Student: Before we look at any swaps, which surface of the target does the binder cover? The target is the Bacterial SCP orthologue domain-containing protein from Bifidobacterium mongoliense, and the sequence may be just one domain of it.
Target: MDAIHERDIPRGLAAFDTWRTAGLRARAAGVGDLASRLSIEPELPRPVWAMAVRYALYLLERKAPGQGVEVRVAPWGAIKILDGPASDPHNLTPPDVIELEPEVWMRLACGLTTWAEEKEAGHISAVGERDDLSALLPV
Starting binder, 81 residues: DEDEEEELEFEERFLEEEMRDFLIYLLIFIEFIEGGGDNEEEYMKIFERYMKILELEFMTLIRLMRRRERFNEEEERRRRQ

Backbone model:
């Protein structure tokens, strides 16, 4: 499944920009310390959240195309990225999986927090050897 | 409105796909256990990896079901005023 249909890319870009603007405003309104940045979760309509998440995933997919690692941001999207062996249930090959809450994903994608900061906070759920996306972030 | 309804339908499909994935990995894990293996170190690596995947998928399902329950409760409350 693609992160976002091609015809929805302009809507995705608009939603992503809306989220990023709200996130930056939330950062500016806070004290700027790590705890404040880890708490950024702007109040936005569900469709804006969903499309922003999908657009950010679309950008990641373009940066690192492949079928090797599944990145999931429930309930709004999932992609596969990076080279390497794909998981295949028929061959009993377990996947490499990264799961992120939407607010965690959007903070990382927009550069409000780093991979290391979110991992130290316990916000990264990953299984497999390819479990560090820091070189691909922000998107 | 129309965008909200579209997202709810997407979220329902996402939940259904997550349930299917969980069941698939559970069946794979059961088959792996029944097959066993002679290489204890390799067996334990694969075993642990499937256990972590199942745990991750289960927690995701719980979160999605709680989200669905909150939505259904809001629908009931709105319908009754």
């Amino acid at each position: 499944m693609d992160a976002i249909h091609e015809r929805d890319i302009p809507r995705g870009l608009a939603a992503f920009d809306t989220w990023r603007t709200a996130g930056l405003r939330a950062r500016a309104a806070g004290v700027g310390d790590l705890a404040s940045r880890l708490s950024i979760e702007p109040e936005l309509p569900r469709p804006v959240w969903a499309m922003a998440v999908r657009y950010a995933l679309y950008l990641l997919e373009r940066k690192a195309p492949g079928q090797g690692v599944e990145v999931r941001v429930a309930p709004w999207g999932a992609i596969k990225i990076l080279d390497g062996p794909a998981s295949d249930p028929h061959n009993l090959t377990p996947p490499d999986v990264i799961e992120l809450e939407p607010e965690v994903w959007m903070r990382l994608a927009c550069g409000l927090t780093t991979w290391a900061e979110e991992k130290e906070a316990g916000h990264i759920s990953a299984v497999g050897e390819r479990d560090d996306l820091s070189a691909l972030l922000p998107v | 409105d129309e965008d909200e309804e579209e997202e709810l339908e997407f979220e329902e499909r996402f939940l259904e796909e997550e349930m299917r994935d969980f069941l698939i990995y559970l069946l794979i894990f059961i088959e792996f256990i029944e097959g066993g293996g002679d290489n204890e170190e390799e067996y334990m690596k694969i075993f642990e990896r499937y256990m972590k995947i199942l745990e991750l998928e289960f927690m995701t399902l719980i979160r999605l079901m709680r989200r669905r329950e909150r939505f259904n409760e809001e629908e009931e409350r709105r319908r009754r005023q």

Tutor: It covers a long, mixed surface. At one end are target helices rich in arginine: Arg11, Arg46 and Arg54, with Pro47 among them. In the middle lie Ala74, Pro75, Trp76 and Gly77, flanked by the charged strand residues Glu70, Arg72 and Glu99. At the other end is a proline-rich loop with Pro89, Leu92, Pro94, Pro95 and Asp96, next to Val127. Two binder helices lie across all this. The first runs from the arginines to the loop, and the second covers the loop, the strands and Pro75. Both the structures and the binding outcomes here are computer predictions, not measurements.

Student: Phe10 sits on the binder's first helix, near the arginine end. Would the F10E variant hurt the binder's grip on the target?

Tutor: Yes, it is predicted to weaken binding, so the parent stays as it was. In the parent, Phe10 packs against the target's Arg54 and Trp76. Glu10 only comes near Arg54 and loses Trp76 altogether. The likely reason is that a charged side chain cannot replace an aromatic one against tryptophan.

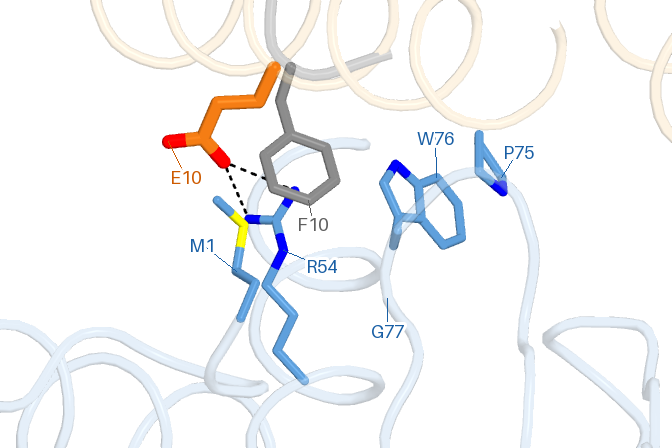
Close-up of F10E, with the old side chain in gray, the new one in orange and the target's Met1, Arg54, Pro75, Trp76 and Gly77 in blue. Here and below, any dashes link polar atoms that lie close in one sampled model; the text follows the consensus of the predictions, so the two can differ.

Student: Now three swaps together: E6D and F14M on the first helix, and R67I on the second. Would the E6D + F14M + R67I variant be a stronger or a weaker candidate for binding the target?

Tutor: Much weaker, by prediction, and the parent is kept. In the parent, Phe14 packs on the target's Ala74, Pro75 and Gly77, Arg67 packs on Pro75 although it lies near the like-charged Arg46, and Glu6 is only loosely near Arg11. The model finds no dependable placement for the variant, so its new contacts can't be read. Losing the aromatic ring at 14 may matter, but the three swaps can't be separated.

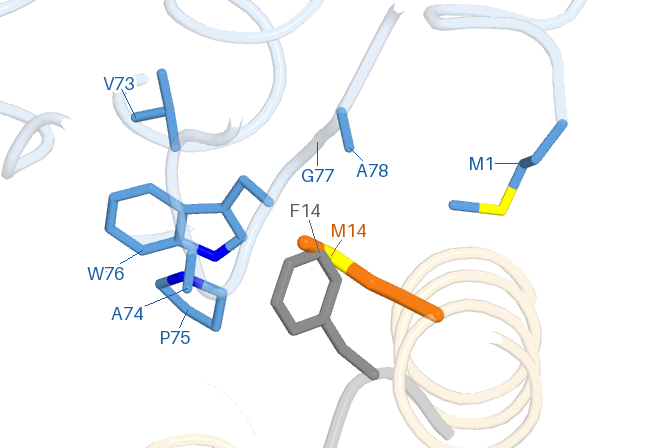
Close-up of F14M, with the target's Met1, Val73, Ala74, Pro75, Trp76, Gly77 and Ala78.

Student: Next, E7R on the first helix with L56D and R63K on the second. What's the binding verdict on E7R + L56D + R63K?

Tutor: Unfavorable: much weaker predicted binding, and the parent carries on. Glu7 forms a salt bridge with the target's Arg54 and packs on Arg46, Pro47 and Ala50. Leu56 packs on Val97, Glu99 and Ser125, while Arg63 pairs with Glu99 and Glu101. Again the variant has no reliable modelled pose. One plausible reason is charge: Arg7 would face arginines, and Asp56 would sit near Glu99. The shares of blame stay unknown.

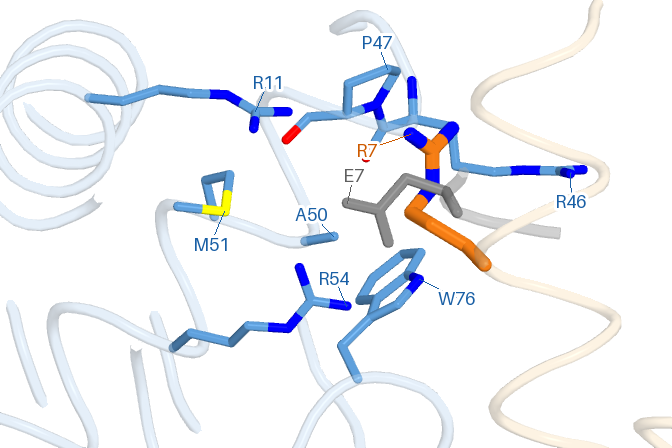
Close-up of E7R, with the variant laid onto the earlier design's pose and the target's Arg11, Arg46, Pro47, Ala50, Met51, Arg54 and Trp76.

Student: Would the E11R + R49H + K52L variant hurt the binder's grip on the target? Residue 11 is on the first helix, the other two on the second.

Tutor: Yes, the prediction is weaker binding, and the parent stays. Glu11 has a salt bridge with the target's Arg46, a hydrogen bond to Trp76 and packing on Pro75. Arg11 gives these up for a salt bridge with Glu99, and the whole pose shifts. His49 keeps its hydrogen bonds to the backbone of Pro94 and Pro95 but loses Arg49's salt bridge with Asp96. Leu52 still packs on Val127, as Lys52 does. The reversed charge near Arg46 is a likely contributor, though not an isolated one.

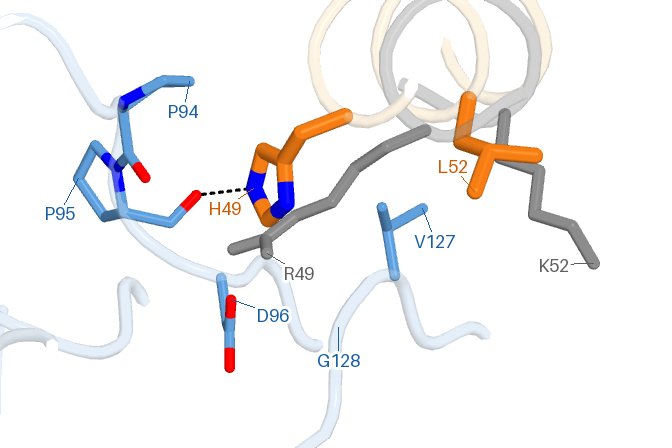
Close-up of R49H and K52L, with the target's Pro94, Pro95, Asp96, Val127 and Gly128.

Student: Back to position 10, this time with a greasy side chain. Would the F10L variant be a stronger or a weaker candidate for binding the target?

Tutor: Weaker, according to the prediction, so Phe10 remains in the parent. Leu10 makes no steady contact with the target, whereas Phe10 packs on Arg54 and Trp76. Nearby, Asp3 also loses Pro47 and Glu7 loses Arg46. Since leucine is hydrophobic too, greasiness alone seems not to be enough here; the larger, aromatic side chain appears to be what suits Trp76.

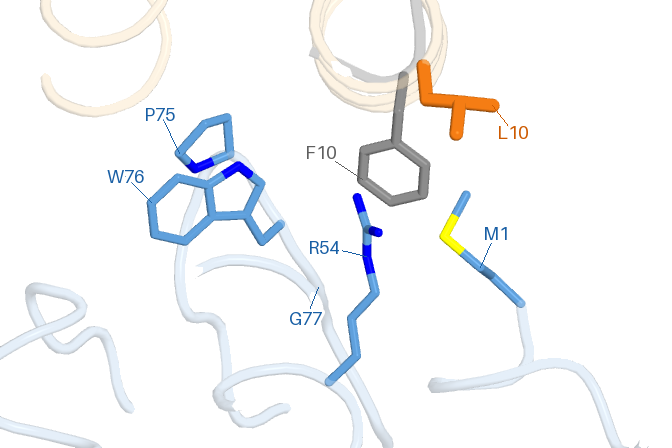
Close-up of F10L, with the target's Met1, Arg54, Pro75, Trp76 and Gly77.

Student: What's the binding verdict on F10E + E11M + F14L, three swaps close together on the first helix?

Tutor: Unfavorable: binding is predicted to be much weaker, and the parent is unchanged. Together these residues cover the target's Arg54, Trp76, Pro75, Ala74 and Gly77, and Glu11 adds its salt bridge with Arg46. No trustworthy pose emerges for the variant. It removes two aromatic rings and one useful negative charge, which probably explains the size of the drop, but not which swap costs most.

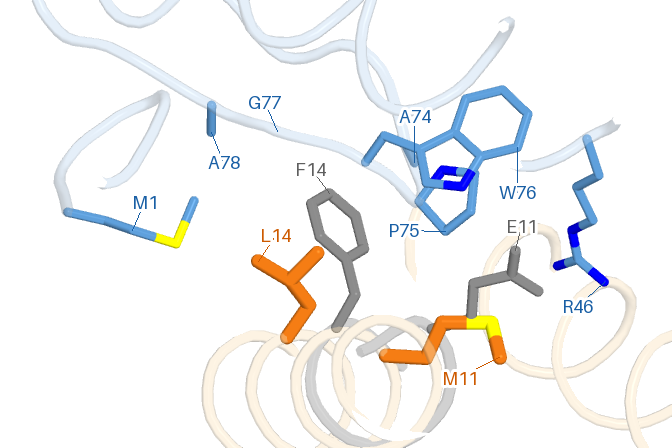
Close-up of F14L and E11M, with the target's Met1, Arg46, Ala74, Pro75, Trp76, Gly77 and Ala78.

Student: Aspartate is shorter than glutamate. Would the F10D variant hurt the binder's grip on the target?

Tutor: Yes, weaker binding is expected, and the parent holds its place. Asp10 comes only loosely near the target's Arg54 and leaves Trp76 without its aromatic partner. Glu7 also loses its packing on Arg46, and Leu56 its packing on Ser125. The probable reason is the one given for F10E: an acid here doesn't make up for the lost ring.

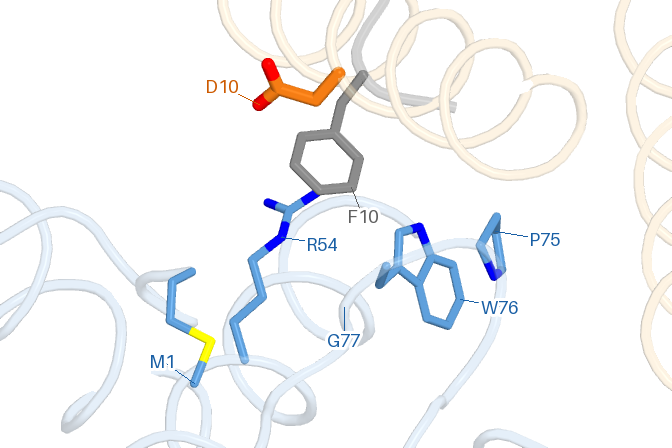
Close-up of F10D, with the target's Met1, Arg54, Pro75, Trp76 and Gly77.

Student: Would the E11K + I24F + R49Y variant be a stronger or a weaker candidate for binding the target? The first two swaps are on helix one, the third on helix two.

Tutor: Much weaker, the prediction says, so none of the three is carried forward. Lys11 trades Glu11's contacts with the target's Arg46, Pro75 and Trp76 for Ala74 and a salt bridge with Glu99, and the pose shifts. Yet Phe24 packs on Pro89 and His90, where Ile24 has only Pro89, and Tyr49 touches Pro94, Pro95, Val127 and Gly128 and hydrogen-bonds to Asp96. Those added contacts don't rescue the variant. The positive charge near Arg46 is a reasonable suspect, but this bundle can't prove it.

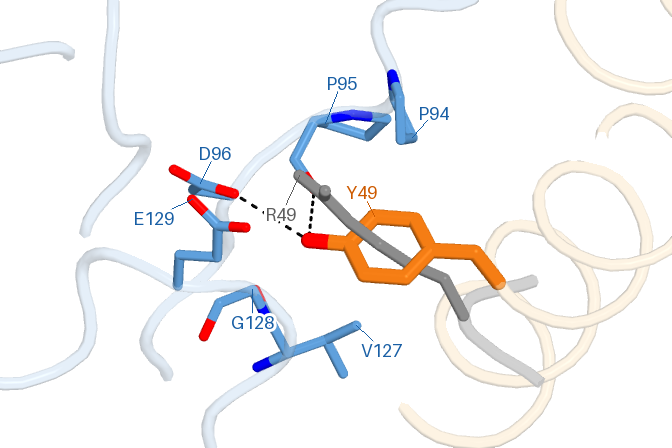
Close-up of R49Y, with the target's Pro94, Pro95, Asp96, Val127, Gly128 and Glu129.

Student: What's the binding verdict on D3E + L56I + R63F?

Tutor: Unfavorable: weaker predicted binding, and the parent is retained. Glu3, at the start of the first helix, packs on the target's Pro47 just as Asp3 does. On the second helix, Ile56 loses Val97 but reaches Ala126 and Val127. Phe63 gives up Arg63's salt bridges with Glu99 and Glu101 and packs on Ala74 and Pro75 instead. Losing a positive charge beside two acids is the likeliest cost, though the swaps came together.

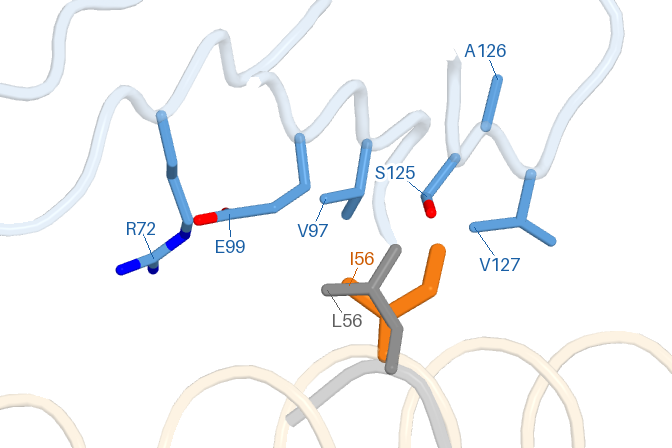
Close-up of L56I, with the target's Arg72, Val97, Glu99, Ser125, Ala126 and Val127.

Student: Here is a lysine at position 11 on its own. Would the E11K variant hurt the binder's grip on the target?

Tutor: Yes, and by a large margin in the prediction; the parent keeps Glu11. Lys11 forms a salt bridge with the target's Glu99 but loses Arg46, Pro75 and Trp76. The pose shifts, and Asp3, Glu4 and Glu7 all let go of Pro47. The swap is alone, so the loss belongs to it. Glutamate probably suits this spot because its charge is opposite to that of Arg46.

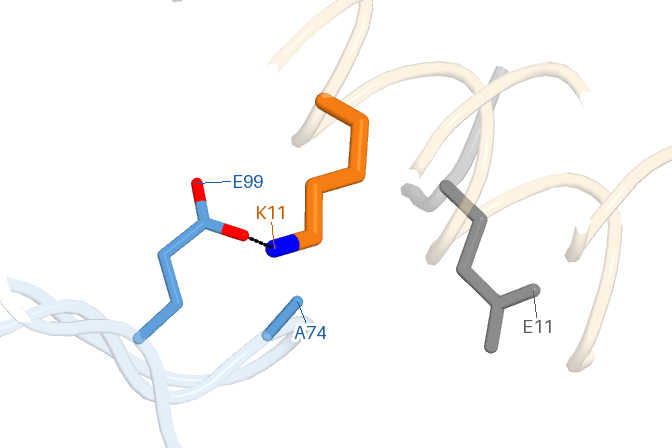
Close-up of E11K, with the old binder laid onto the new pose and the target's Ala74 and Glu99.

Student: Asp21 is midway along the first helix, near the target's Glu70. Would the D21K variant be a stronger or a weaker candidate for binding the target?

Tutor: Stronger, it is predicted, so D21K joins the design and makes a new parent. Asp21 sits near a residue of its own charge; Lys21 forms a salt bridge with Glu70 instead. It does lie close to the like-charged Arg72, and Leu56 loses its packing on Glu99 and Ser125, but Phe14 and Glu18 now pack on Arg72. Turning a repulsion into an attraction is the likely gain.

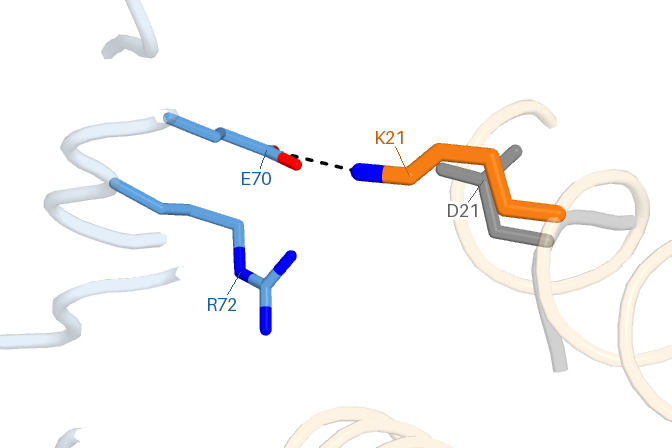
Close-up of D21K, with the target's Glu70 and Arg72.

Student: Working from that new parent, what's the binding verdict on I28W + R49K + R68L? Residue 28 is near the loop end of helix one, and the others are on helix two.

Tutor: Favorable: stronger predicted binding, and all three swaps enter the parent. Ile28 has no steady target contact in the D21K parent, whereas Trp28 packs on the target's Ser87, Pro89 and Leu92. Lys49 keeps what Arg49 does: hydrogen bonds to the backbone of Pro94 and Pro95, and a salt bridge with Asp96. Residue 68 touches nothing steadily before or after. The broad aromatic surface of tryptophan on this loop is the most visible gain, but the credit can't be divided with certainty.

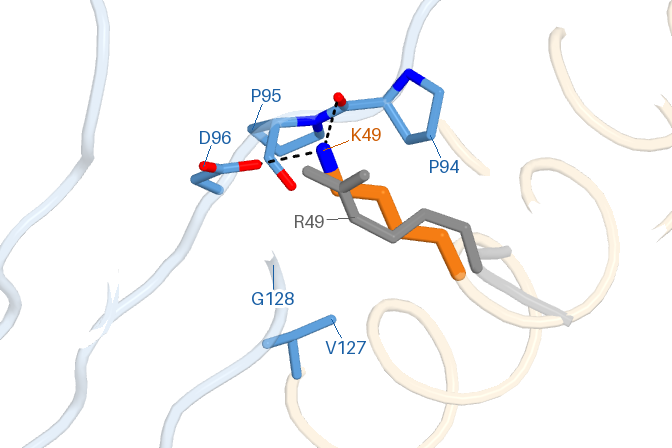
Close-up of R49K, with the target's Pro94, Pro95, Asp96, Val127 and Gly128.

Student: Ile46 opens the second helix's contacts with the loop. Would the I46A variant hurt the binder's grip on the target?

Tutor: No, binding is predicted to hold about steady, so the parent stays with Ile46. Ile46 packs on the target's Pro94, and the smaller Ala46 reaches nothing steadily. That contact is probably a minor one, since other binder residues, Lys49 and Tyr50 among them, also pack on Pro94.

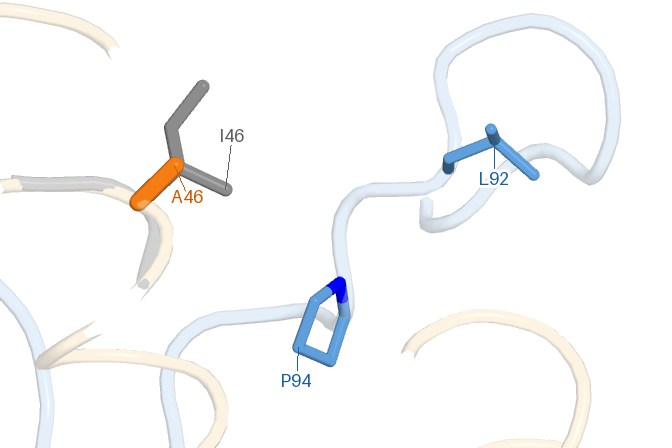
Close-up of I46A, with the target's Leu92 and Pro94.

Student: Would the Y25W + E31V + E57Q variant be a stronger or a weaker candidate for binding the target?

Tutor: Neither; the prediction makes it about equivalent, and the parent is not replaced. Trp25 packs on the target's Pro95 as Tyr25 does, and Val31 packs on Leu92 as Glu31 does. Gln57 swaps a salt bridge with Arg72 for a hydrogen bond. The partners are all preserved, which may be why little changes, although small effects could also be canceling out.

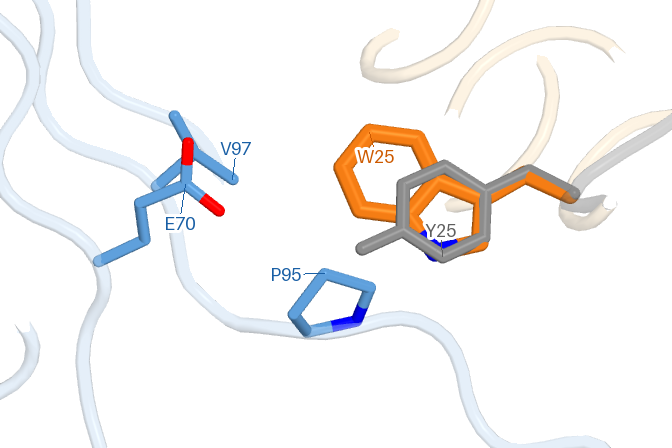
Close-up of Y25W, with the target's Glu70, Pro95 and Val97.

Student: What's the binding verdict on E7R + F10E + R67L?

Tutor: Unfavorable: weaker binding is predicted, and the parent is kept. Arg7 still packs on the target's Pro47 but now crowds Arg11 and Arg54 with like charge, where Glu7 has a salt bridge with Arg54. Glu10 does form a salt bridge with Arg54 this time, but Trp76 is lost. Leu67 keeps Arg67's packing on Pro75. The added positive charge and the missing aromatic ring both plausibly hurt, in unknown proportion.

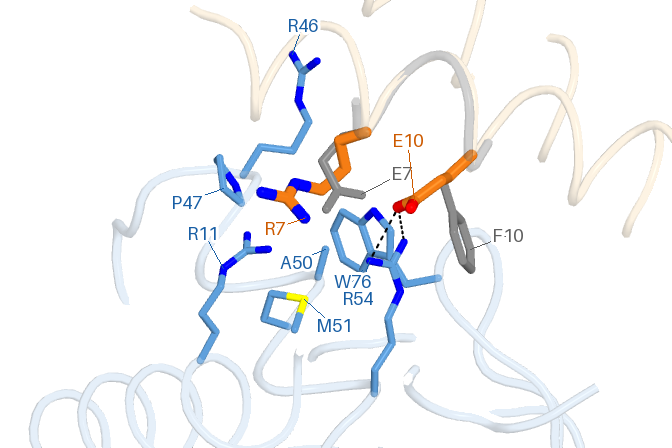
Close-up of E7R and F10E, with the target's Arg11, Arg46, Pro47, Ala50, Met51, Arg54 and Trp76.

Student: Leu56 is in the middle of helix two. Would the L56K variant hurt the binder's grip on the target?

Tutor: No, the predicted binding is about the same, and the parent keeps Leu56. Leucine packs on the target's Val97 and Glu99; Lys56 instead hydrogen-bonds to Ser125 and packs on Val127. Ile46 loses Pro94, while Tyr50 gains Leu92. One set of contacts seems to be exchanged for another of similar worth, so this spot appears to accept a long polar side chain.

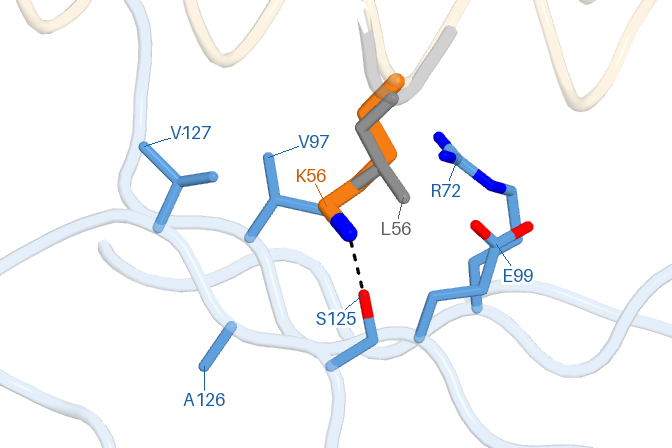
Close-up of L56K, with the target's Arg72, Val97, Glu99, Ser125, Ala126 and Val127.

Student: Would the F14L + F32I + K49Q variant be a stronger or a weaker candidate for binding the target?

Tutor: Much weaker, as predicted, and the parent is untouched. Phe14 packs on the target's Arg72, Ala74, Pro75 and Gly77, Lys49 holds Asp96 and the loop backbone, and Phe32 is only loosely near Leu92. The model can't place this variant with confidence. Gln49 has no charge to offer Asp96, and Leu14 has no ring, so either could be to blame.

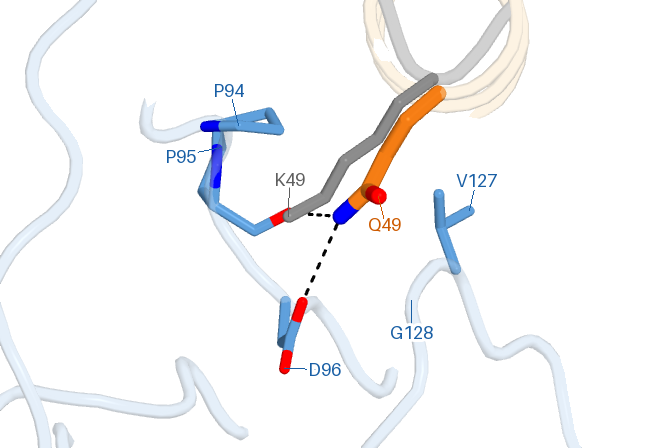
Close-up of K49Q, with the target's Pro94, Pro95, Asp96, Val127 and Gly128.

Student: What's the binding verdict on T60Y, on the second helix by the target's Glu99?

Tutor: Unfavorable: much weaker predicted binding, so Thr60 stays in the parent. Thr60 hydrogen-bonds to Glu99 and packs on it. Tyr60 still packs there, adds Ala74 and hydrogen-bonds to that residue's backbone, but loses the hydrogen bond to Glu99. Elsewhere, Glu6 loses its salt bridge with Arg11. The contacts don't really account for so large a drop; tyrosine's bulk may simply fit poorly.

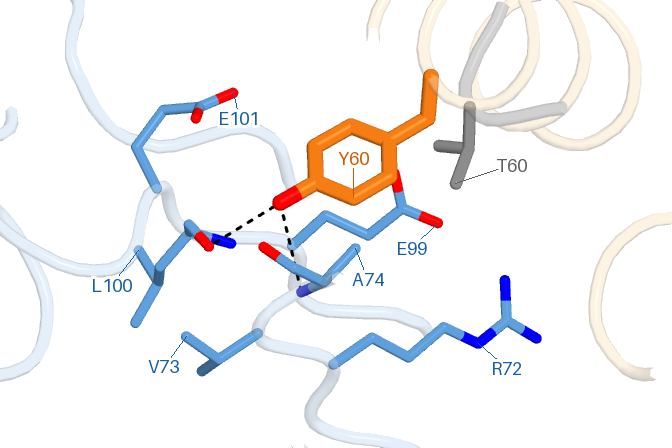
Close-up of T60Y, with the target's Arg72, Val73, Ala74, Glu99, Leu100 and Glu101.

Student: Would the F10S + K21Y + L56H variant hurt the binder's grip on the target?

Tutor: Yes, severely, by prediction, and the parent stands. Ser10 hydrogen-bonds to the target's Arg54 but loses Trp76. Tyr21 hydrogen-bonds to Glu70 and packs on it and Arg72, in place of Lys21's salt bridge with Glu70. His56 hydrogen-bonds to Ser125 but gives up Val97 and Glu99. Losing the ring at 10 is a likely part of the cost, given the single swaps there, but the rest can't be apportioned.

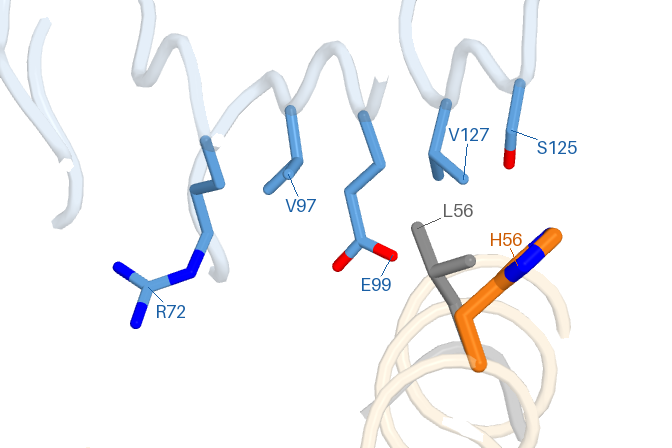
Close-up of L56H, with the target's Arg72, Val97, Glu99, Ser125 and Val127.

Student: So which design comes out best overall?

Tutor: The parent carrying D21K + I28W + R49K + R68L. It is predicted to bind far better than the starting design, with a confidently modelled interface, though whether it really binds is unknown.
Final binder: DEDEEEELEFEERFLEEEMRKFLIYLLWFIEFIEGGGDNEEEYMKIFEKYMKILELEFMTLIRLMRRLERFNEEEERRRRQ

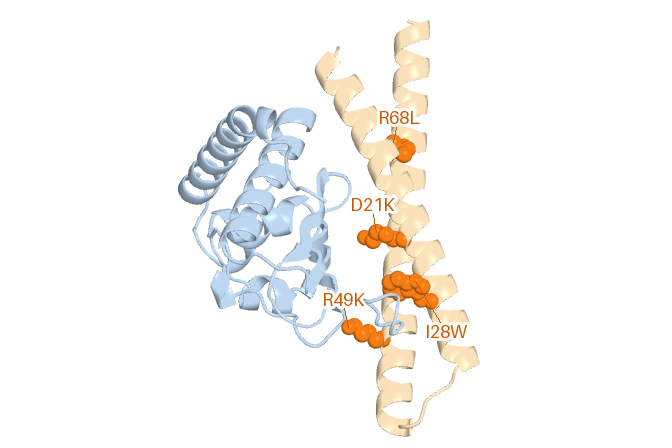
The whole final complex, with the target in pale blue, the binder in pale orange and the side chains that differ from the start as orange spheres.

Student: What does this target want from a binder, then?

Tutor: The predictions favor matching each stretch of the surface with its own chemistry. Against Arg54 and Trp76, keep phenylalanine at 10: glutamate, aspartate and leucine each do worse there alone. Near Arg46, keep glutamate at 11, since lysine alone is very costly. Glutamate at 7 also suits the arginines, though arginine was tried there only alongside other swaps. Phenylalanine at 14 looks valuable over Ala74, Pro75 and Gly77, with the same caution.

Facing Glu70, a lysine at 21 is favored over aspartate. On the proline-rich loop, tryptophan at 28 and a positive side chain at 49, near Asp96, belong to the best design, but their separate worth is untested. Arginine at 63 fits Glu99 and Glu101, again judged only from bundles. Keep threonine at 60 rather than tyrosine.

Positions 46 and 56 look more forgiving, given alanine at the first and lysine at the second. Above all, avoid positive charge beside the arginines and the loss of the ring over Trp76, and don't assume that a new hydrogen bond or salt bridge will pay for either.